Mutational analysis of a minibinder designed against a DUF4352 domain-containing protein

The target was a DUF4352 domain-containing protein from Acinetobacter rudis, possibly a single domain of it.

Target sequence: MITVNSYAEKLEIISSWFDEGPSNDEGIPLYVFTINLTQVDHKLIGEYCYVSNYGKRDDCNNPIRGKKISTGLYQVDFNSSFGGKNGLAEIKFLDKKMYWIVHRFPRYGAYSIPKESTLVLD

Starting binder sequence: NEAFSRSTFFKKLQKLLRERQALREEAAKAEEEDEEIKEAAEEIEKRIIEFWAEYFKQRRENRERREAQ

Predicted structure:
Amino acid sequence: MITVNSYAEKLEIISSWFDEGPSNDEGIPLYVFTINLTQVDHKLIGEYCYVSNYGKRDDCNNPIRGKKISTGLYQVDFNSSFGGKNGLAEIKFLDKKMYWIVHRFPRYGAYSIPKESTLVLD
Amino acid sequence: NEAFSRSTFFKKLQKLLRERQALREEAAKAEEEDEEIKEAAEEIEKRIIEFWAEYFKQRRENRERREAQ
């Protein structure tokens, strides 16, 4: 779902994205990765939530912040609720999908976040 | 036959996850094992796993019904 808000001369694009899987024989996914975003000008703010091991592990309510590098391409930073800090990732929007790839995993603490993911719009 | 949305599912799931985290933190602070906290943590864990499984199974069944028509 995409919501566009316009205030004076600013445009906000609000969106939610997810990736699920892989699913077992009963159709129950191993994980769900959710990214909620607000895009304004050349900036991106949002949060991620990664629930894995069929619900048994979660790394959620984690802010992400980023800047546009080029059309559809953002570099973002994030921390994990498990204590890891200074994670760096790239978000690319292409063909109604979001490609997530970590360039630097959080350090000096733990984390539970995928290296790569292809998310679809909710 | 009402299927709830993914956003509603996620909101309910996050509430359960926060309850689980709170119980885990209480257990970690205890100097002695507390059976009441332990039982509550086991119950919330079971509820989360069942809620997760039921949502996705129901969603898959609903999708298969629509595709069969």

All structures and outcomes below reflect a computational model's assessment of the interface, and none was measured in a laboratory.

The first candidate introduced Phe10Ala/Lys57Ser into the starting design, which served as the initial reference. Binder Phe10, on helix 1, had rested against target Thr34, while Lys57, on helix 2, had touched target Ile28 and formed a salt bridge with Glu26. Computed binding went down sharply. The binder could not be placed reliably, so the cost of removing the ring could not be separated from that of removing the charge.

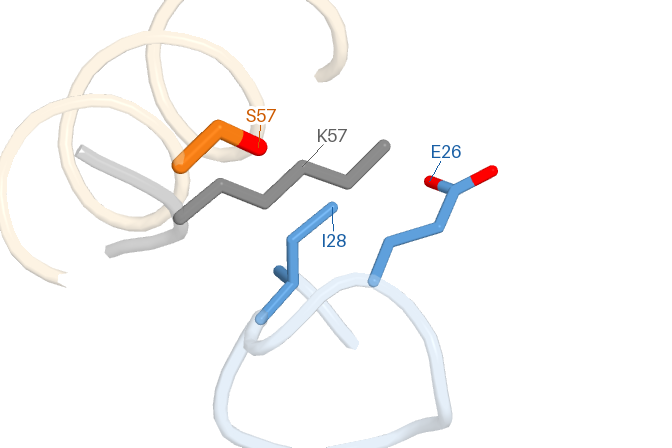
Lys57Ser beside target Glu26 and Ile28, with the old side chain in gray, the new one in orange and target residues in blue. These views use one predicted model apiece and draw its polar contacts as dashes; only those that persist from model to model count as bonds in the text.

Arg20His/Phe56Trp also altered both helices. Binder Arg20 had hydrogen-bonded to the backbone of target Gly55 and Lys56 and paired with Asp58, and binder Phe56 had lain against target Glu20, Pro29 and Val32. This candidate was a far poorer predicted binder, with no dependable binding mode. Histidine may have lacked arginine's reach and charge, or tryptophan may have been too bulky.

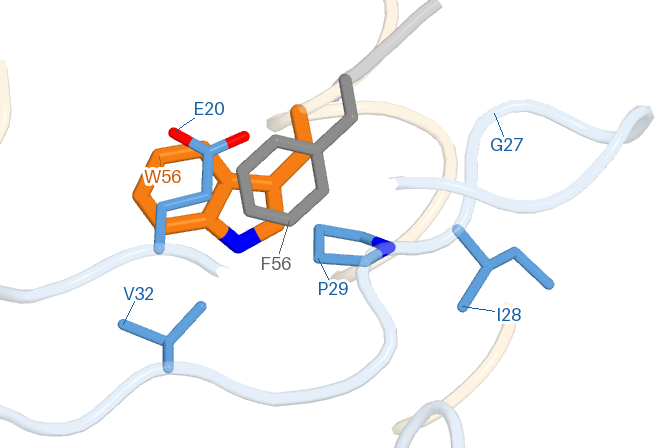
Phe56Trp with target Glu20, Gly27, Ile28, Pro29 and Val32.

Glu31Gly/Phe56Met changed a binder loop residue that had no lasting target contact, together with the same phenylalanine. The pair was expected to reduce affinity greatly, and the complex was too uncertain to interpret. Loss of the ring, a more flexible loop, or both could have been responsible.

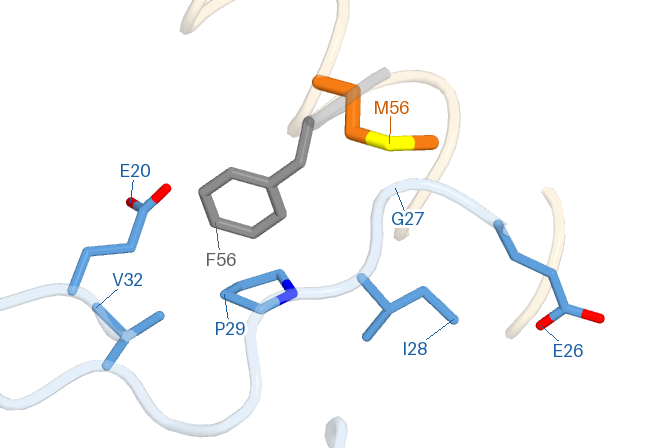
Phe56Met with target residues including Glu20, Pro29 and Val32.

In Gln14Tyr/Arg24Gln, both mutations fell on helix 1, where Gln14 had hydrogen-bonded to target Asn61 and Arg24 had only grazed target Lys56. They were predicted to diminish binding severely. No trustworthy arrangement of the chains emerged, leaving no new contacts to explain the result.

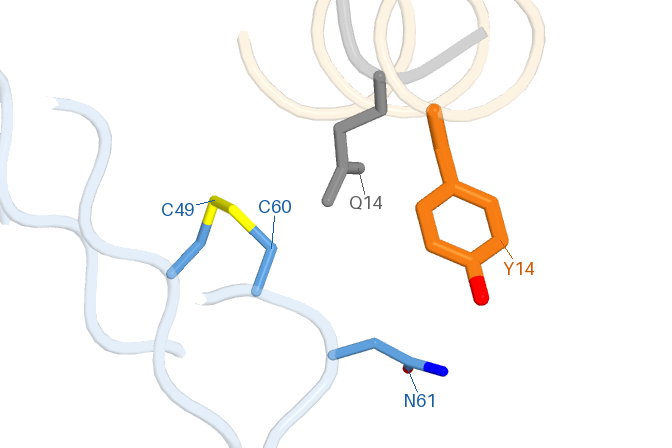
Gln14Tyr with target Cys49, Cys60 and Asn61.

Arg6Tyr/Arg59His replaced two binder arginines. Arg6, early in helix 1, had touched target Phe18 and formed a salt bridge with Asp122, while Arg59, on helix 2, had paired with target Glu20. Computed binding fell steeply, and the binder's position was unresolved. A poorly fitting tyrosine or weaker attraction to target Glu20 might have contributed, but neither mutation was examined alone.

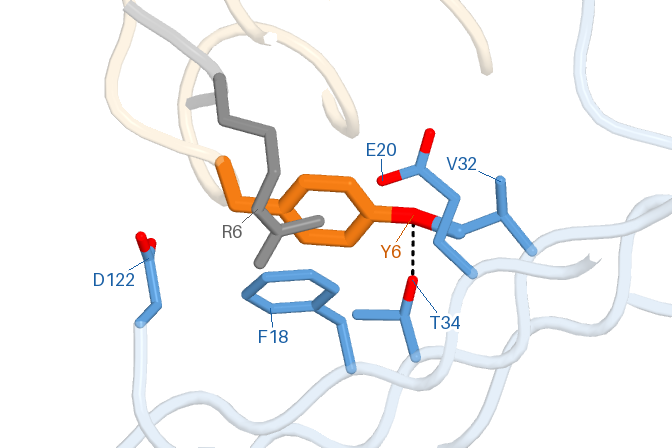
Arg6Tyr with target Phe18, Glu20, Val32, Thr34 and Asp122.

The single mutation Glu45Leu changed a helix 2 residue that had lightly brushed target Lys56. The result was a poorer predicted binder. Leu45 leaned on target Lys56 and binder Leu13 reached target Val51, but the salt bridge from binder Arg20 to target Asp58 disappeared. A negative charge near the target lysine may have been worth more than the added nonpolar contact.

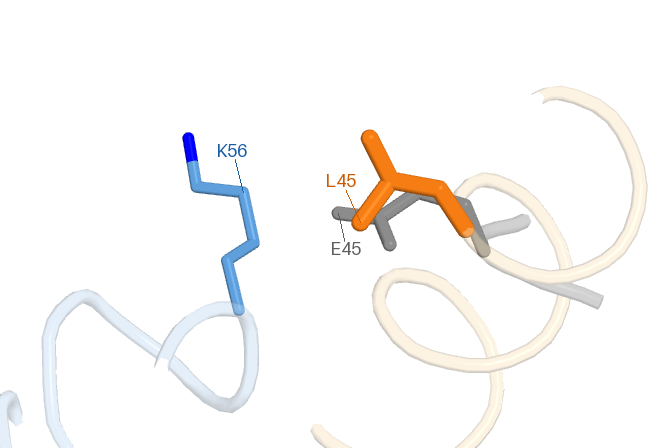
Glu45Leu with target Lys56.

Phe56Leu put a branched aliphatic side chain in place of the ring that had covered target Glu20, Pro29 and Val32. It was expected to reduce affinity markedly. The binder shifted, and Leu56 met target Gly27 instead. Helix 1 gained contacts, including a salt bridge from Lys11 to target Glu47, but binder Trp52 lost its hydrogen bond to the target Pro29 backbone, Ile49 left target Lys56, and Arg20 lost its pairing with target Asp58. The phenyl ring probably helped hold helix 2 in register.

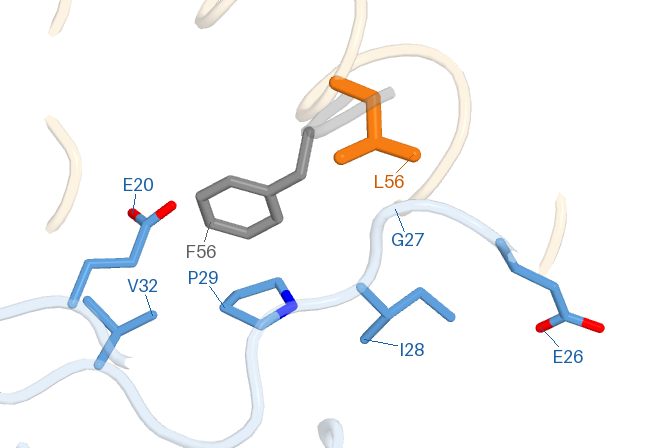
Phe56Leu with target residues including Glu20, Gly27, Pro29 and Val32.

Arg6Leu, again made in the starting design, replaced the arginine that had contacted target Phe18 and Asp122. This mutation was predicted to boost binding, and the candidate became the reference. Leu6 settled against target Phe18, Val32 and Thr34, while binder Phe10 gained target Val51, and binder Leu17 and Ile48 reached target Lys56. The salt bridge at position 6 was lost, as were those from binder Arg20 and Lys57 to target Asp58 and Glu26. Covering the largely nonpolar strand surface with a compact hydrophobic side chain apparently outweighed these ion pairs.

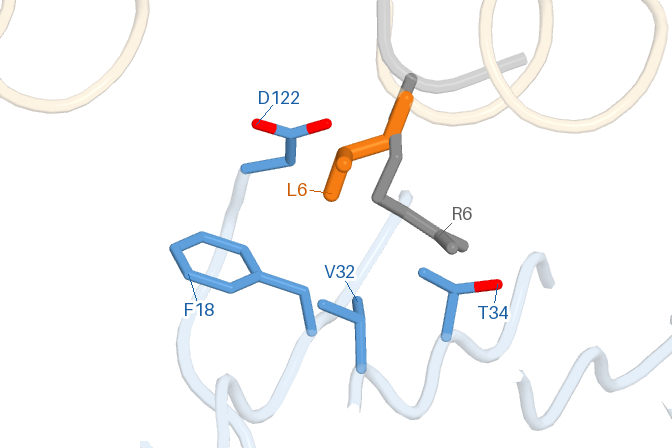
Arg6Leu with target Phe18, Val32, Thr34 and Asp122, the old binder superimposed on the new pose.

Phe10Tyr/Glu26Ala was built on the Leu6 reference, in which binder Phe10 had contacted target Val32, Thr34, Cys49 and Val51, and binder Glu26 had no steady partner. Computed binding dropped substantially. Tyr10 kept target Thr34 and Cys49 but exchanged the valines for Asn36 and Glu47. Binder Arg20 regained its salt bridge, yet several contacts with target Lys56 were lost. The added hydroxyl may have drawn the ring toward more polar surroundings, although an effect of Glu26Ala could not be excluded.

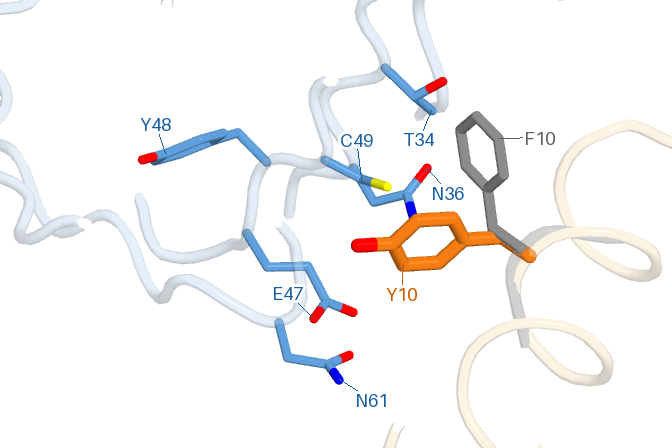
Phe10Tyr with target residues including Thr34, Asn36, Glu47 and Cys49, the old binder superimposed on the new pose.

Ile48Tyr/Trp52Ile altered adjacent turns of helix 2. Ile48 had touched target Lys56, and Trp52 had hydrogen-bonded to the target Pro29 backbone while nestling among Pro29, Tyr31, Val32, Val51, Tyr54 and Gly55. The candidate was a much poorer predicted binder and had no well-defined placement. Isoleucine offers neither the broad face nor the hydrogen-bond donor of an indole, a plausible cause, though Tyr48 may also have crowded the interface.

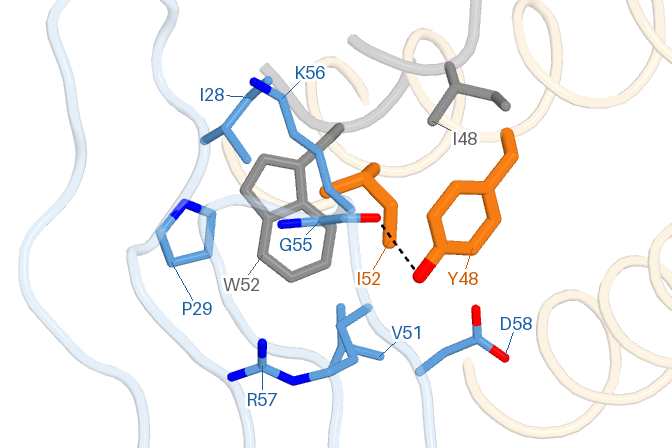
Ile48Tyr/Trp52Ile with target residues including Pro29, Val51, Gly55 and Lys56.

Ile49Val/Ala53Ile shortened one helix 2 side chain, which had rested on target Lys56, and enlarged another, which had touched target Ile28. Together they were expected to enhance affinity, and both joined Leu6 in the reference. Val49 retained target Lys56, and both new residues contacted target Tyr54. Binder Ser5 and the Leu6 backbone gained hydrogen bonds to target Asp122, whereas some helix 1 contacts lapsed, including the bond from Gln14 to target Asn61. Nonpolar packing around the tyrosine ring likely helped, but neither mutation could be credited separately.

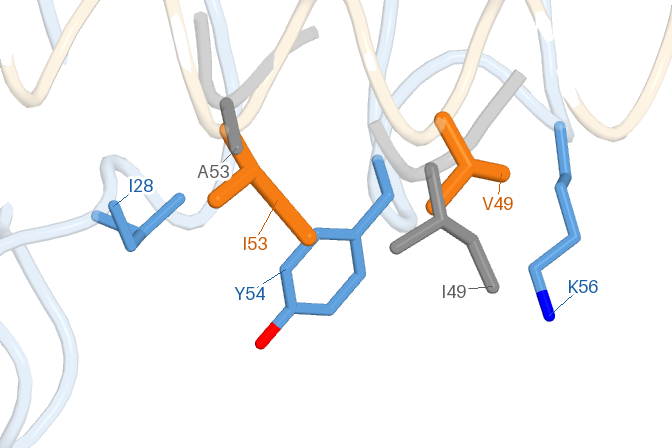
Ile49Val/Ala53Ile with target Ile28, Tyr54 and Lys56.

Phe56Met was then made alone in this reference, where the ring still lay on target Glu20, Pro29 and Val32. It was predicted to diminish binding strongly. Met56 kept target Pro29 and Val32 but not Glu20. Binder Ser5 and Leu6 lost their hydrogen bonds to target Asp122, which paired with binder Arg59. As with leucine, hydrophobicity without a flat, rigid ring seemed insufficient here.

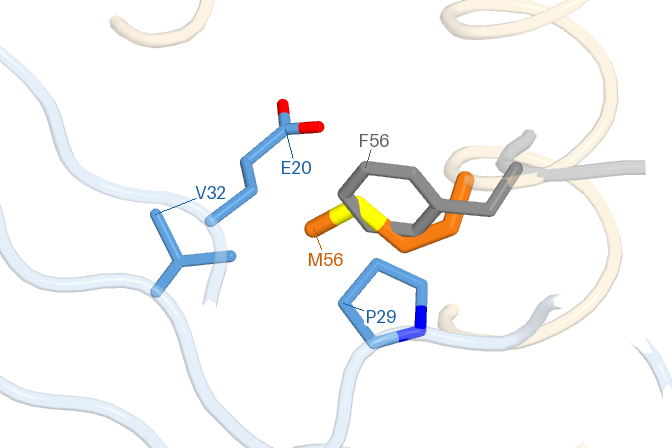
Phe56Met with target Glu20, Pro29 and Val32.

Glu45Met/Phe56His exchanged that ring for an imidazole and replaced the glutamate lying against target Lys56. Computed binding went far down. Met45 still touched the lysine, but the binder moved, and His56 hydrogen-bonded to target Glu20 without covering Pro29 or Val32. Binder Phe9 also lost target Val32. A smaller, polar ring probably suited this patch poorly, and removing the charge at position 45 may have added to the cost.

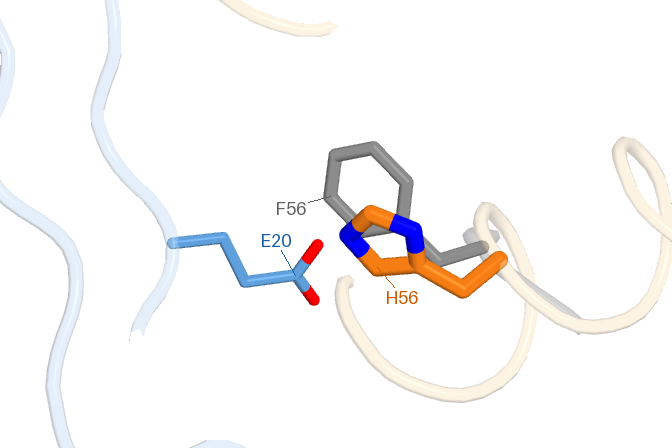
Phe56His with target Glu20, the old binder superimposed on the new pose.

Ser7Lys changed a helix 1 residue whose backbone had hydrogen-bonded to target Asp122. Predicted binding was essentially unchanged, and the reference was kept. Lys7 preserved the bond and added contact with target Phe18. An interaction made through the main chain presumably depended little on the side chain.

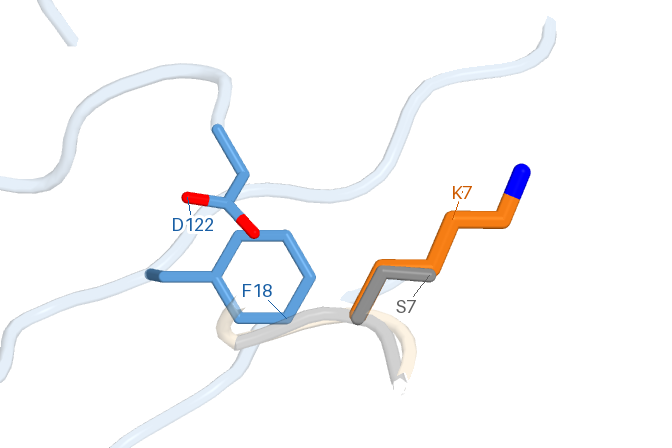
Ser7Lys with target Phe18 and Asp122.

Ser7Lys/Glu50Asp combined that mutation with the shortening of a helix 2 glutamate that had no persistent target contact. Expected affinity stayed about level with the reference, and neither mutation was retained. Here Lys7 only skimmed target Phe18 and Asp122, and binder Ser5 lost its hydrogen bond to the latter, suggesting that these particular contacts mattered little.

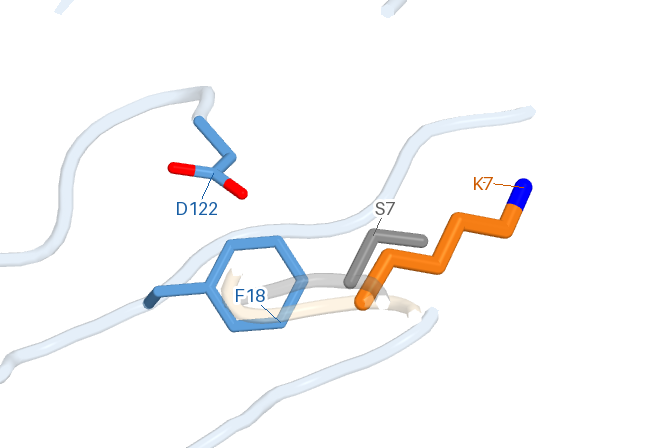
Ser7Lys in the double mutant, with target Phe18 and Asp122.

Asn62Asp placed a negative charge late in helix 2, where the asparagine had not consistently engaged the target. Computed binding hardly moved, so the reference stood. Asp62 likewise found no stable partner, as would be expected for a position outside the interface.

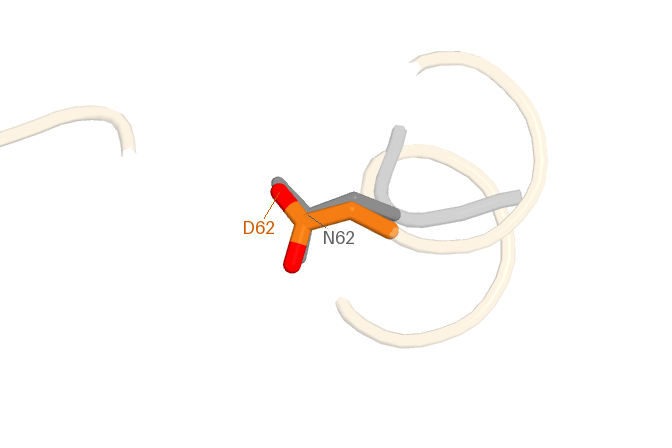
Asn62Asp, with no target residue near enough to be drawn.

Phe10Tyr/Phe56Ile replaced two binder rings, the first of which had contacted target Phe18, Val32, Thr34 and Cys49, and the second Glu20, Pro29 and Val32. The combination was expected to reduce affinity drastically, and no reliable complex was obtained. This agreed with the earlier substitutions at both positions, without showing which mattered more.

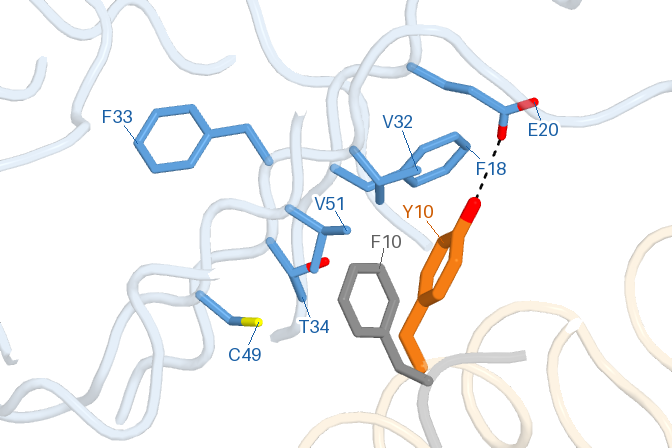
Phe10Tyr with target residues including Phe18, Val32, Thr34, Cys49 and Val51.

Arg47Glu/Trp52Tyr reversed a helix 2 charge that had no regular target partner and replaced the indole that had bonded to the target Pro29 backbone amid Tyr31, Val32, Val51, Tyr54 and Gly55. The candidate was a poorer predicted binder. Tyr52 kept the hydrogen bond and much of the packing, gaining target Ile28 but losing Tyr31 and Gly55. Hydrogen bonds around target Asp122 rearranged, and binder Gln14 regained target Asn61. Tyrosine appeared to be only a partial substitute for the larger ring, although the charge reversal may also have contributed.

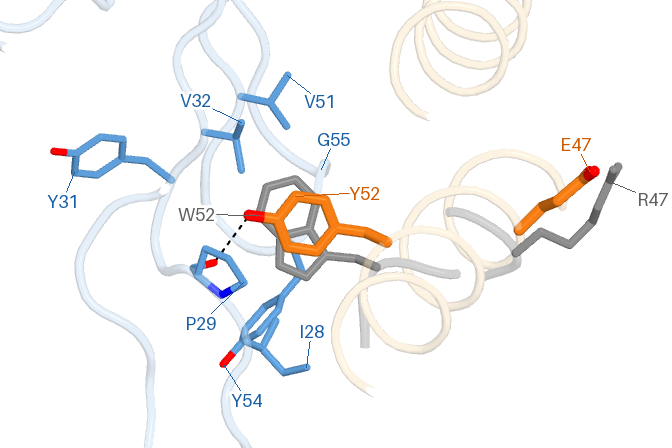
Arg47Glu/Trp52Tyr with target Ile28, Pro29, Tyr31, Val32, Val51, Tyr54 and Gly55.

The best design overall carried Arg6Leu/Ile49Val/Ala53Ile. It was a far better predicted binder than the starting design, and its interface was modelled with confidence.

Final binder sequence: NEAFSLSTFFKKLQKLLRERQALREEAAKAEEEDEEIKEAAEEIEKRIVEFWIEYFKQRRENRERREAQ

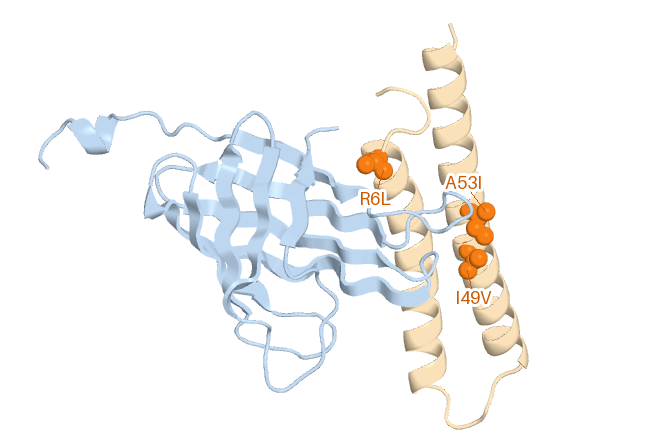
The whole final complex, with the target in pale blue, the binder in pale orange and side chains that differ from the start as orange spheres.

Taken together, the predictions favored a binder that covered the target's strands and neighboring loops with closely fitted nonpolar side chains. The clearest preference was for phenylalanine at binder position 56, over target Glu20, Pro29 and Val32. Paired mutations also supported tryptophan at 52, with its broad packing and hydrogen bond to the target Pro29 backbone, and phenylalanine at 10, near target Val32, Thr34 and Cys49. Leucine was preferred to arginine at 6, beside target Phe18, and Val49 with Ile53 suited target Tyr54. Around this core, the best design kept Arg20, Glu45 and Arg59 opposite the complementary charges of target Asp58, Lys56 and Glu20, while binder positions 7, 50 and 62 tolerated the mutations tried. The predictions disfavored replacing Phe56, even with leucine or methionine, and exchanging Glu45 for leucine. With less certainty, they also argued against shrinking Trp52 and against truncating Phe10 or adding a hydroxyl to it.